# Changing a nanobody's interface with a bacterial acylphosphatase

The target, a bacterial acylphosphatase: MTRSYHCVVTGKVQGVFFRAWVNDQAVALNLNGWVRNLNDGKIEVLLQGDEAKVAEMRTRLLVGPPLSQVADLKCEWMDYDTEHKGFEIR

The starting nanobody: QLQLVESGGGLVQAGGSMRLSCAASGSISTDIMGWHRQAPGKQRELVAAIFRRGTDYDDSVKGRFTISRDNTKNTVYLQMNSLKVEDTAVYYCARLVVGGWPAELYWGQGTQVTVSS

Predicted starting complex, target first:
């Protein structure tokens, strides 16, 4: 079982390169998981990997890519999750 | 130092195809590249993005548009098939430089695409 860091990003976050940017940043930090758009305009991110790198990714998510306006970021650790091998856009 | 030049736009009949090109003055191999479009009276919206590990598309163009790149020519392409009148817009190449933090965004000058019925 692998620990996952699950985040929901609220704001002007869809249609602004957010999913592609998360994928790029997560790969650069050696993190696995996925990112997807939610039907309500939010973005959902799941991160697995080194806890220091997860913390760095959280810091970057608060800023987002240049076209975004992040209004809120809610993250929590999840125990007993499926191991992801790589990072994908869903 | 960094410039993006779009080309390939013009007039096309509905149902037709068109290929846009975006030439960058520097290496794009590590960047997120993409296309946005702006219809008259509307905000600029994302159409497609390409990055090291894949592509991402707006739902309105999935299955009809394909983004690709040639890193040896520092060029990004947008192949647009099954064009509709609502695809009429100015199409902008965008480059998100992600090699450092924070990321930096650059735009081209735009190329007009007009789809007639």
């Amino acid at each position: 079982m692998t620990r996952s860091y699950h985040c929901v990003v609220t704001g002007k976050v869809q249609g602004v390169f957010f999913r592609a940017w998360v994928n790029d940043q997560a790969v650069a930090l050696n993190l696995n998981g996925w990112v997807r758009n939610l039907n309500d305009g939010k973005i959902e991110v799941l991160l697995q990997g080194d806890e220091a790198k997860v913390a760095e990714m959280r810091t970057r998510l608060l800023v987002g890519p240049p076209l975004s306006q992040v209004a809120d970021l809610k993250c929590e650790w999840m125990d007993y999750d499926t191991e992801h091998k790589g990072f994908e856009i869903r | 130092q960094l410039q993006l030049v779009e080309s390939g736009g013009g007039l096309v009949q509905a149902g037709g195809s068109m290929r846009l090109s975006c030439a960058a003055s520097g290496s794009i191999s590590t960047d997120i590249m993409g296309w946005h479009r702006q219809a008259p009276g509307k905000q600029r919206e994302l159409v497609a993005a390409i990055f090291r590990r894949g592509t991402d598309y707006d739902d309105s163009v999935k299955g009809r548009f394909t983004i690709s790149r040639d890193n040896t020519k520092n060029t990004v392409y947008l192949q647009m098939n099954s064009l509709k009148v609502e695809d009429t817009a100015v199409y902008y190449c965008a480059r998100l430089v992600v090699g450092g933090w924070p990321a930096e965004l650059y735009w081209g000058q735009g190329t007009q695409v007009t789809v007639s019925s």

The site centres on the target's Phe17 and a neighbouring helix bearing Arg19, Ala20, Trp21, Asp24 and Gln25. Around them lie the target's Arg60, Val63, Pro66, Leu67 and Ile89, so the surface mixes hydrophobic and charged groups. Residues are numbered sequentially along each chain, without an antibody numbering scheme.

All structures and binding changes here are computational predictions, not laboratory observations. Each candidate is built from and compared with the current lead, initially the starting nanobody.

## G34M and D56R

With G34M and D56R, the nanobody likely ranks far below the current lead as a binder. Its Gly34 in CDR1 grazes target Phe17, while its Asp56 in CDR2 forms a salt bridge with target Arg19. The candidate has no reliable modelled position, but methionine may crowd the ring, and arginine would face a like charge.

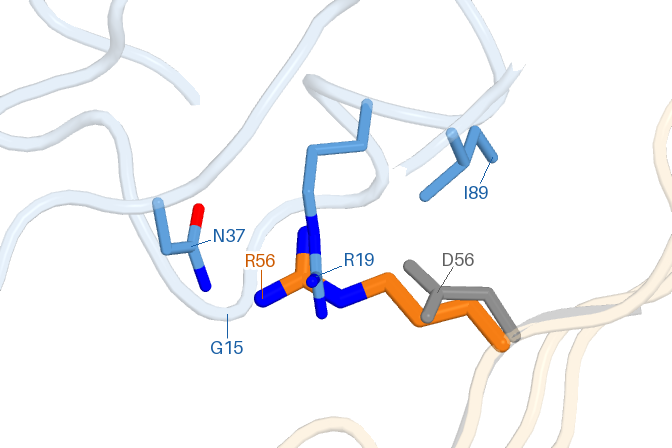
D56R overlaid on the lead's pose, with the old side chain gray, the new one orange, and target Gly15, Arg19, Asn37 and Ile89 blue. Only one of the repeated predictions is pictured each time, with dashes for its possible hydrogen bonds; the description keeps to bonds found in a majority of the models.

## I32Y and W101L

The I32Y and W101L candidate's predicted affinity sinks below the current lead's. Binder Ile32 in CDR1 rests against target Phe17, Ala20 and Trp21, and binder Trp101 in CDR3 covers target Trp21, Arg60 and Val63. The new contacts are uncertain, though tyrosine may fit poorly and leucine lacks a flat aromatic face.

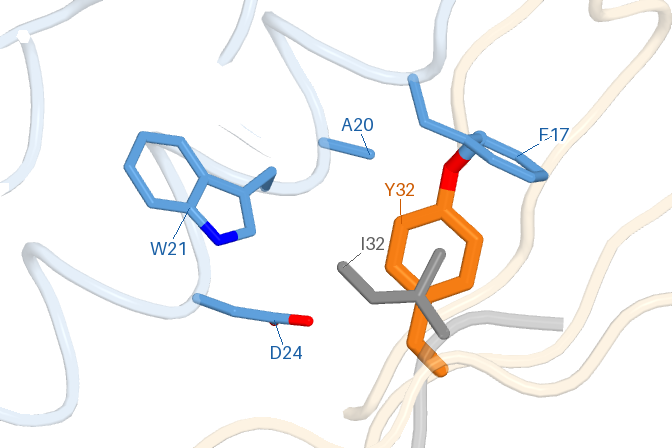
I32Y beside target Phe17, Ala20, Trp21 and Asp24.

## I32M and A103G

Once I32M and A103G are made, the nanobody is expected to bind more loosely than the current lead. Its Ala103 in CDR3 only brushes target Trp21 and Pro66. No dependable complex emerges, but both changes add flexibility, methionine in the side chain and glycine in the backbone, which could make the bound shape costlier to hold.

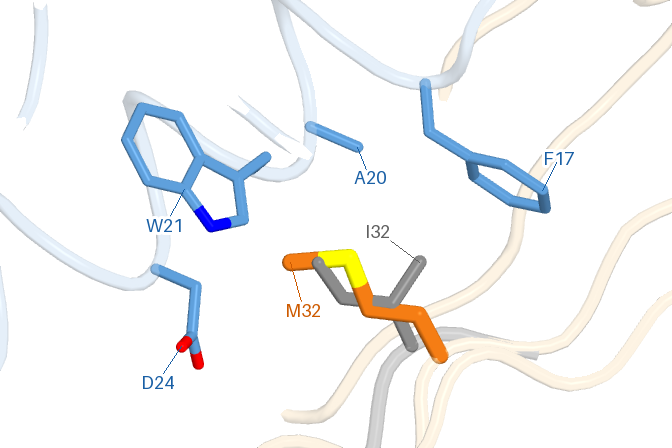
I32M with target Phe17, Ala20, Trp21 and Asp24.

## R52E and L105Y

The candidate carrying R52E and L105Y is predicted to associate less readily than the current lead. Binder Arg52 in CDR2 pairs with target Asp24, which glutamate could repel. Binder Leu105 in CDR3 nestles among target Phe17, Pro66 and Leu67, where tyrosine may be too large. With the candidate's placement unresolved, either explanation is possible.

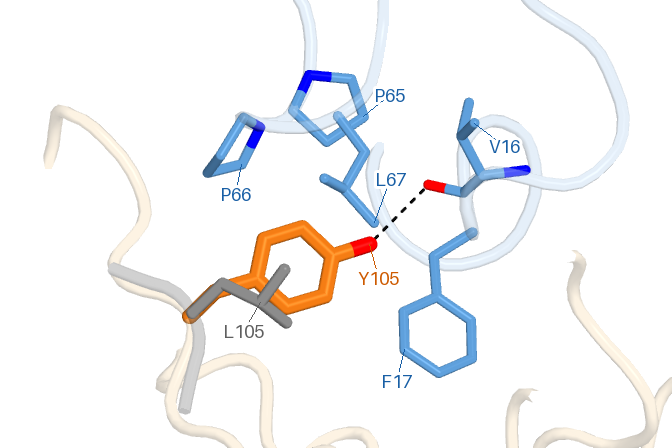
L105Y near target Phe17, Pro66 and Leu67.

## D56E and L96I

Taken together, D56E and L96I are predicted to loosen binding relative to the current lead. Glutamate keeps the charge facing target Arg19. Binder Leu96 in CDR3 lies against target Trp21 and Pro66, and isoleucine, branching nearer the backbone, might fill that space less well. The model is too uncertain to show this.

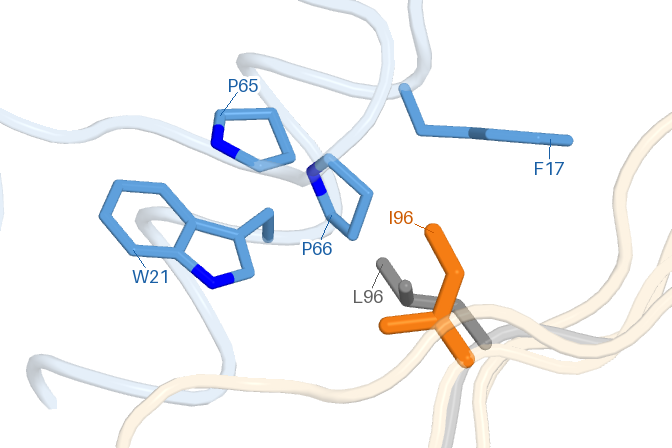
L96I among target Phe17, Trp21, Pro65 and Pro66.

## T30S and D56E

Consider T30S and D56E. They help predicted binding, and this candidate becomes the current lead. Binder position 30 in CDR1 makes no lasting contact before or after. Binder Glu56 loses aspartate's contact with target Ile89, but keeps the salt bridge to target Arg19 and now also lies against that side chain.

The longer acid may suit this partner, although T30S could contribute. The result also suggests that L96I was the liability in the previous candidate.

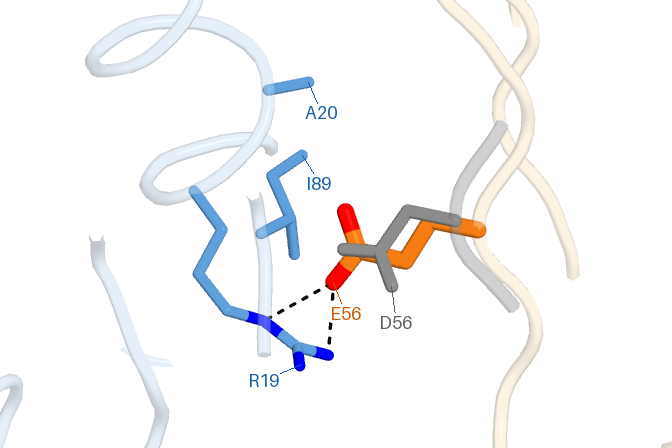
D56E with target Arg19, Ala20 and Ile89.

## R53L and L96Y

With R53L and L96Y, the nanobody likely ranks far below the current lead. In that lead, Arg53 in CDR2 hydrogen-bonds to the backbone of target Phe87, which a leucine side chain cannot do. Tyrosine may also overfill binder Leu96's space beside target Trp21 and Pro66, though the new arrangement is unresolved.

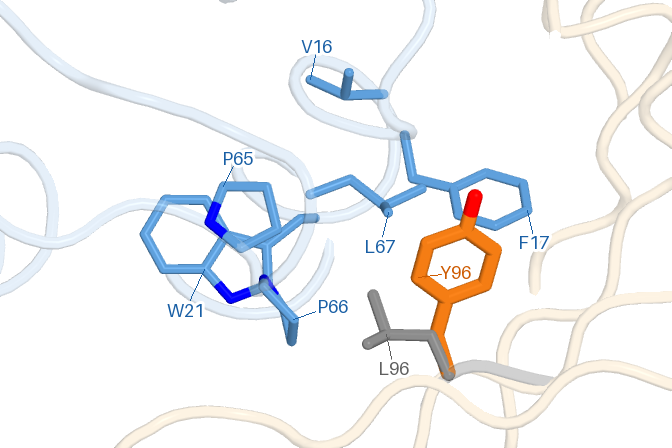
L96Y overlaid on the lead's pose, near target Phe17, Trp21 and Pro66.

## I32L and A94M

The I32L and A94M candidate's computed affinity falls far below the current lead's. Binder Ile32 and Ala94, the latter in CDR3, both touch target Phe17. There is no trustworthy model of the replacements, but methionine plausibly crowds a space that suits a methyl group, while leucine reshapes another contact with the same ring.

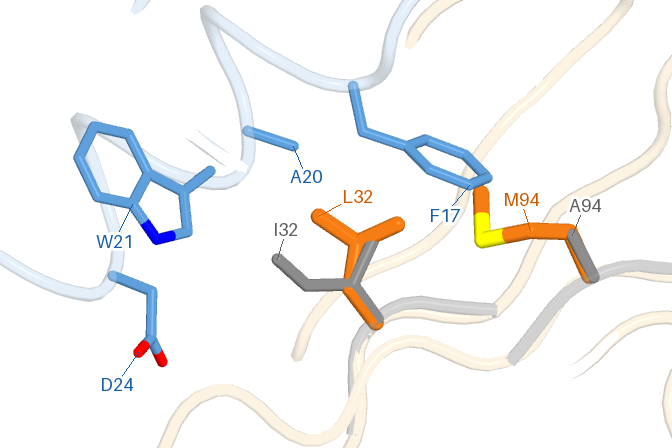
I32L and A94M overlaid on the lead's pose, with target Phe17, Ala20 and Trp21.

## G34D and F51L

Once G34D and F51L are made, the nanobody is expected to bind far more loosely than the current lead. Aspartate would bring a charge beside target Phe17, where shedding water is probably costly. Binder Phe51 in CDR2 spans target Ala20 and Ile89, which leucine may cover less well. The candidate's own contacts remain unclear.

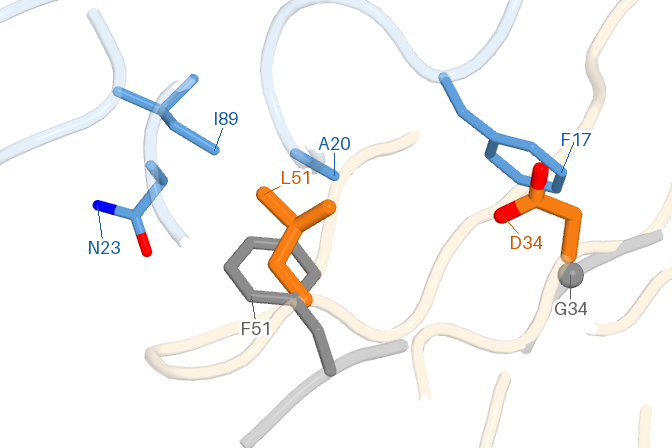
F51L and G34D overlaid on the lead's pose, with target Phe17, Ala20 and Ile89.

## I32H and L105Y

The candidate carrying I32H and L105Y is predicted to associate far less readily than the current lead. Binder Ile32 meets target Phe17, Ala20 and Trp21, and binder Leu105 meets target Pro66 and Leu67. Rings bearing polar groups may suit these oily patches poorly, although no firm binding geometry emerges.

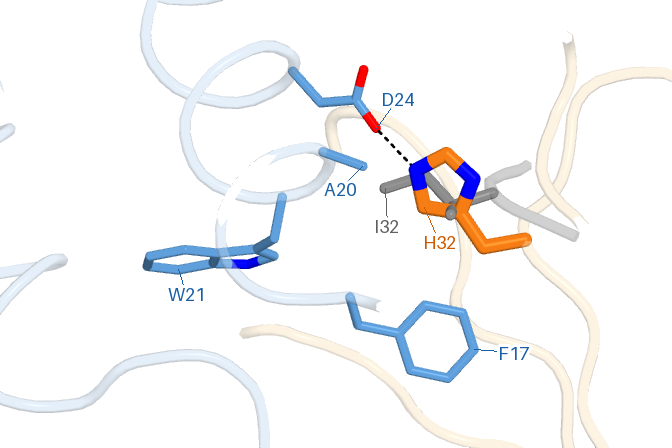
I32H beside target Phe17, Ala20, Trp21 and Asp24.

## G34Y and W101Q

Taken together, G34Y and W101Q give far weaker predicted binding than the current lead. Tyrosine adds a ring where the binder has no side chain, next to target Phe17. Glutamine removes the aromatic surface facing target Trp21, Arg60 and Val63. Without a reliable structure, crowding and lost packing are both plausible.

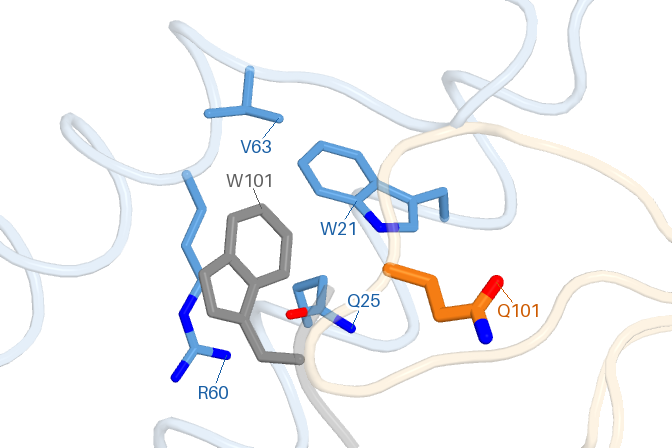
W101Q overlaid on the lead's pose, with target Trp21, Gln25, Arg60 and Val63.

## I32R and F51L

Consider I32R and F51L. They greatly hurt predicted binding relative to the current lead. Both original side chains contact target Ala20, so this patch may be faced with a charge just as it loses aromatic cover. The model cannot settle where the replacements sit.

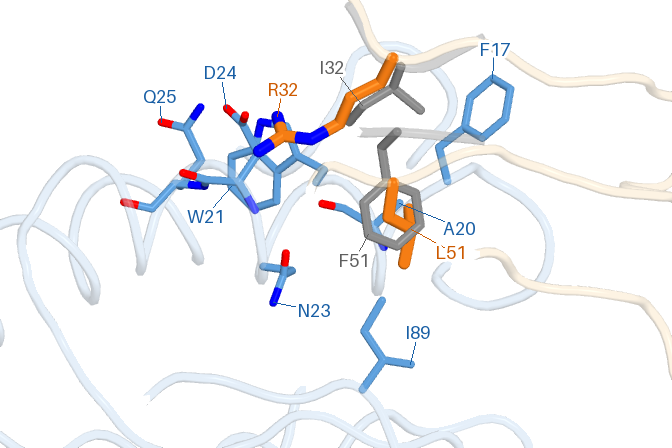
I32R and F51L overlaid on the lead's pose, near target Phe17, Ala20, Trp21 and Ile89.

## R53G and W101F

With R53G and W101F, the nanobody likely ranks above the current lead, and it takes that place. Binder Phe101 keeps tryptophan's contacts with target Trp21, Arg60 and Val63, so a smaller aromatic ring appears sufficient. Binder Gly53 gives up the hydrogen bond to target Phe87 and merely skims target Asn23. These contacts do not explain the gain, and neither change can be credited alone.

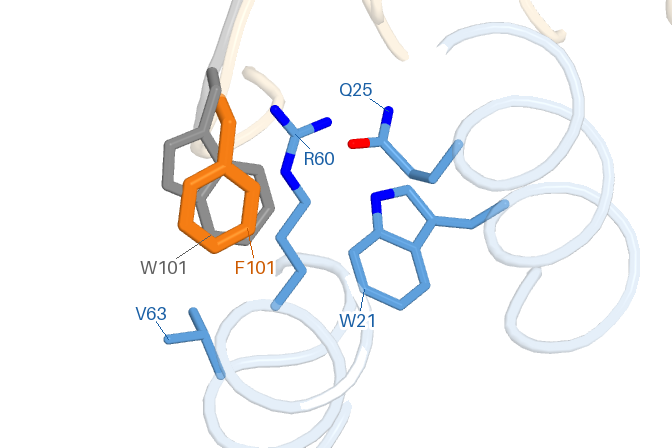
W101F with target Trp21, Gln25, Arg60 and Val63.

## G34R and A94L

The G34R and A94L candidate's predicted affinity drops far below the current lead's. Binder Gly34 and Ala94 are both small neighbours of target Phe17. Enlarging them probably leaves the ring too little room, an inference consistent with earlier candidates, though this one cannot be placed reliably.

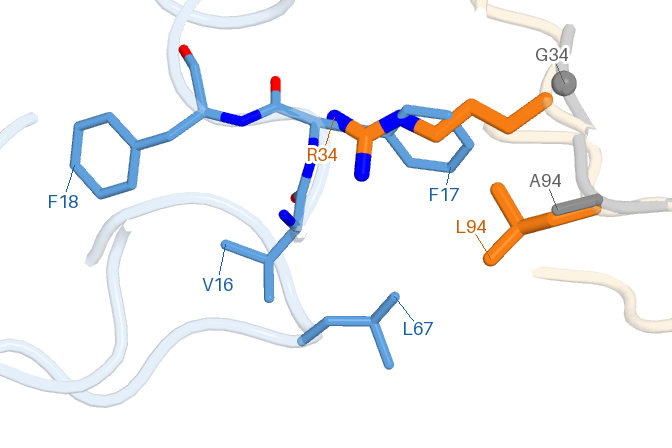
G34R and A94L overlaid on the lead's pose, with target Val16, Phe17, Phe18 and Leu67.

## E56W and A103W

Once E56W and A103W are made, the nanobody is expected to bind far more loosely than the current lead. Where alanine made only glancing contact, binder Trp103 presses against target Trp21, Gln25, Arg60, Val63 and Pro66, and hydrogen-bonds to that glutamine. Binder Trp56, however, loses the salt bridge and scarcely reaches target Arg19. That loss may outweigh the added packing, or the new bulk may itself strain the fit.

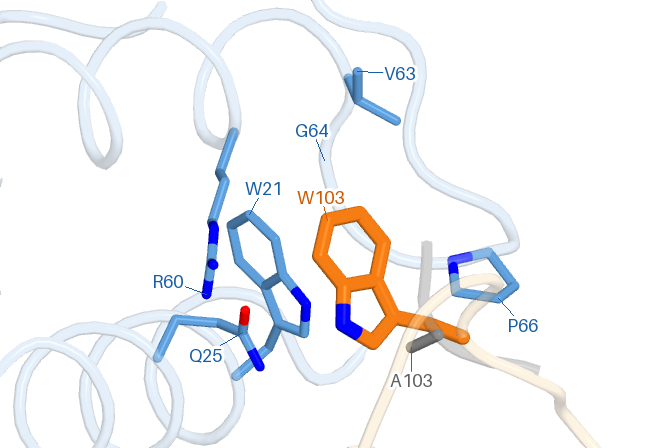
A103W among target Trp21, Gln25, Arg60, Val63 and Pro66.

## R52K and V98T

The candidate carrying R52K and V98T is predicted to associate about as readily as the current lead, which stays. Binder Arg52 no longer holds a steady contact in this lead, and lysine makes none either. In CDR3, binder Val98 rests against target Asp24, and the similarly shaped threonine hydrogen-bonds to it. The bond may only repay the cost of displacing water, or R52K may offset a benefit.

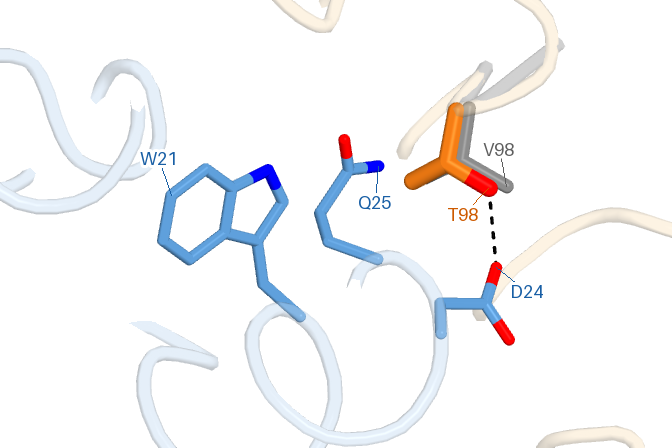
V98T beside target Trp21, Asp24 and Gln25.

## V98T and G99S

Taken together, V98T and G99S give far tighter predicted binding than the current lead, and both are kept. Binder Thr98 again hydrogen-bonds to target Asp24, but now also sits snugly against it and makes a backbone hydrogen bond to target Gln25.

Binder position 99 has no persistent contact as glycine or serine. Because serine restricts the backbone more, it may steady CDR3 in a shape that suits Thr98. The previous candidate also carried R52K, so the comparison does not isolate this effect.

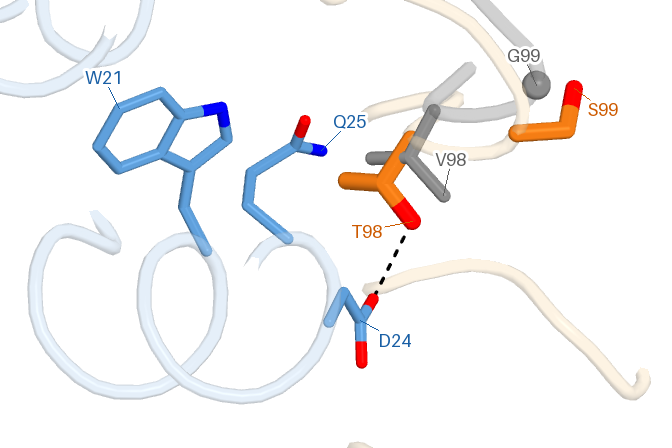
V98T and G99S with target Trp21, Asp24 and Gln25.

## The resulting design

The best design overall carries T30S, R53G, D56E, V98T, G99S and W101F, and is predicted to bind far better than the starting nanobody.

Its sequence: QLQLVESGGGLVQAGGSMRLSCAASGSISSDIMGWHRQAPGKQRELVAAIFRGGTEYDDSVKGRFTISRDNTKNTVYLQMNSLKVEDTAVYYCARLVTSGFPAELYWGQGTQVTVSS

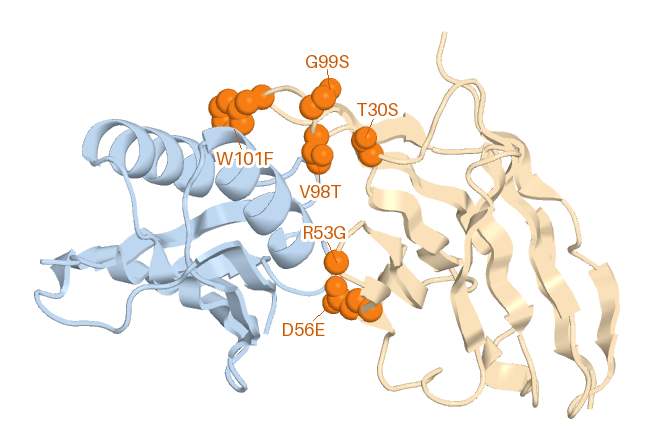
The whole final complex, with the target pale blue, the binder pale orange and side chains that differ from the start as orange spheres.

## What this target wants from a binder

The predictions favor a close hydrophobic fit around target Phe17 and Trp21, built from binder Ile32, Ala49, Ala94 and Leu96, with framework His36 and Leu46. Binder Phe51 covers target Ala20 and Ile89, while binder Leu105 and Trp107 meet the target loop bearing Leu67. An aromatic ring suits binder position 101, and phenylalanine is enough.

Among polar contacts, they favor an acid at binder position 56 facing target Arg19, and binder Thr98, accompanied by Ser99, facing target Asp24 and Gln25.

Since the changes come in pairs, individual lessons remain inferences. Still, the predictions argue against enlarging binder Gly34 or Ala94, reshaping its Ile32 or Leu96, trimming its Phe51, putting tyrosine at its position 105, or giving up the salt bridge to target Arg19.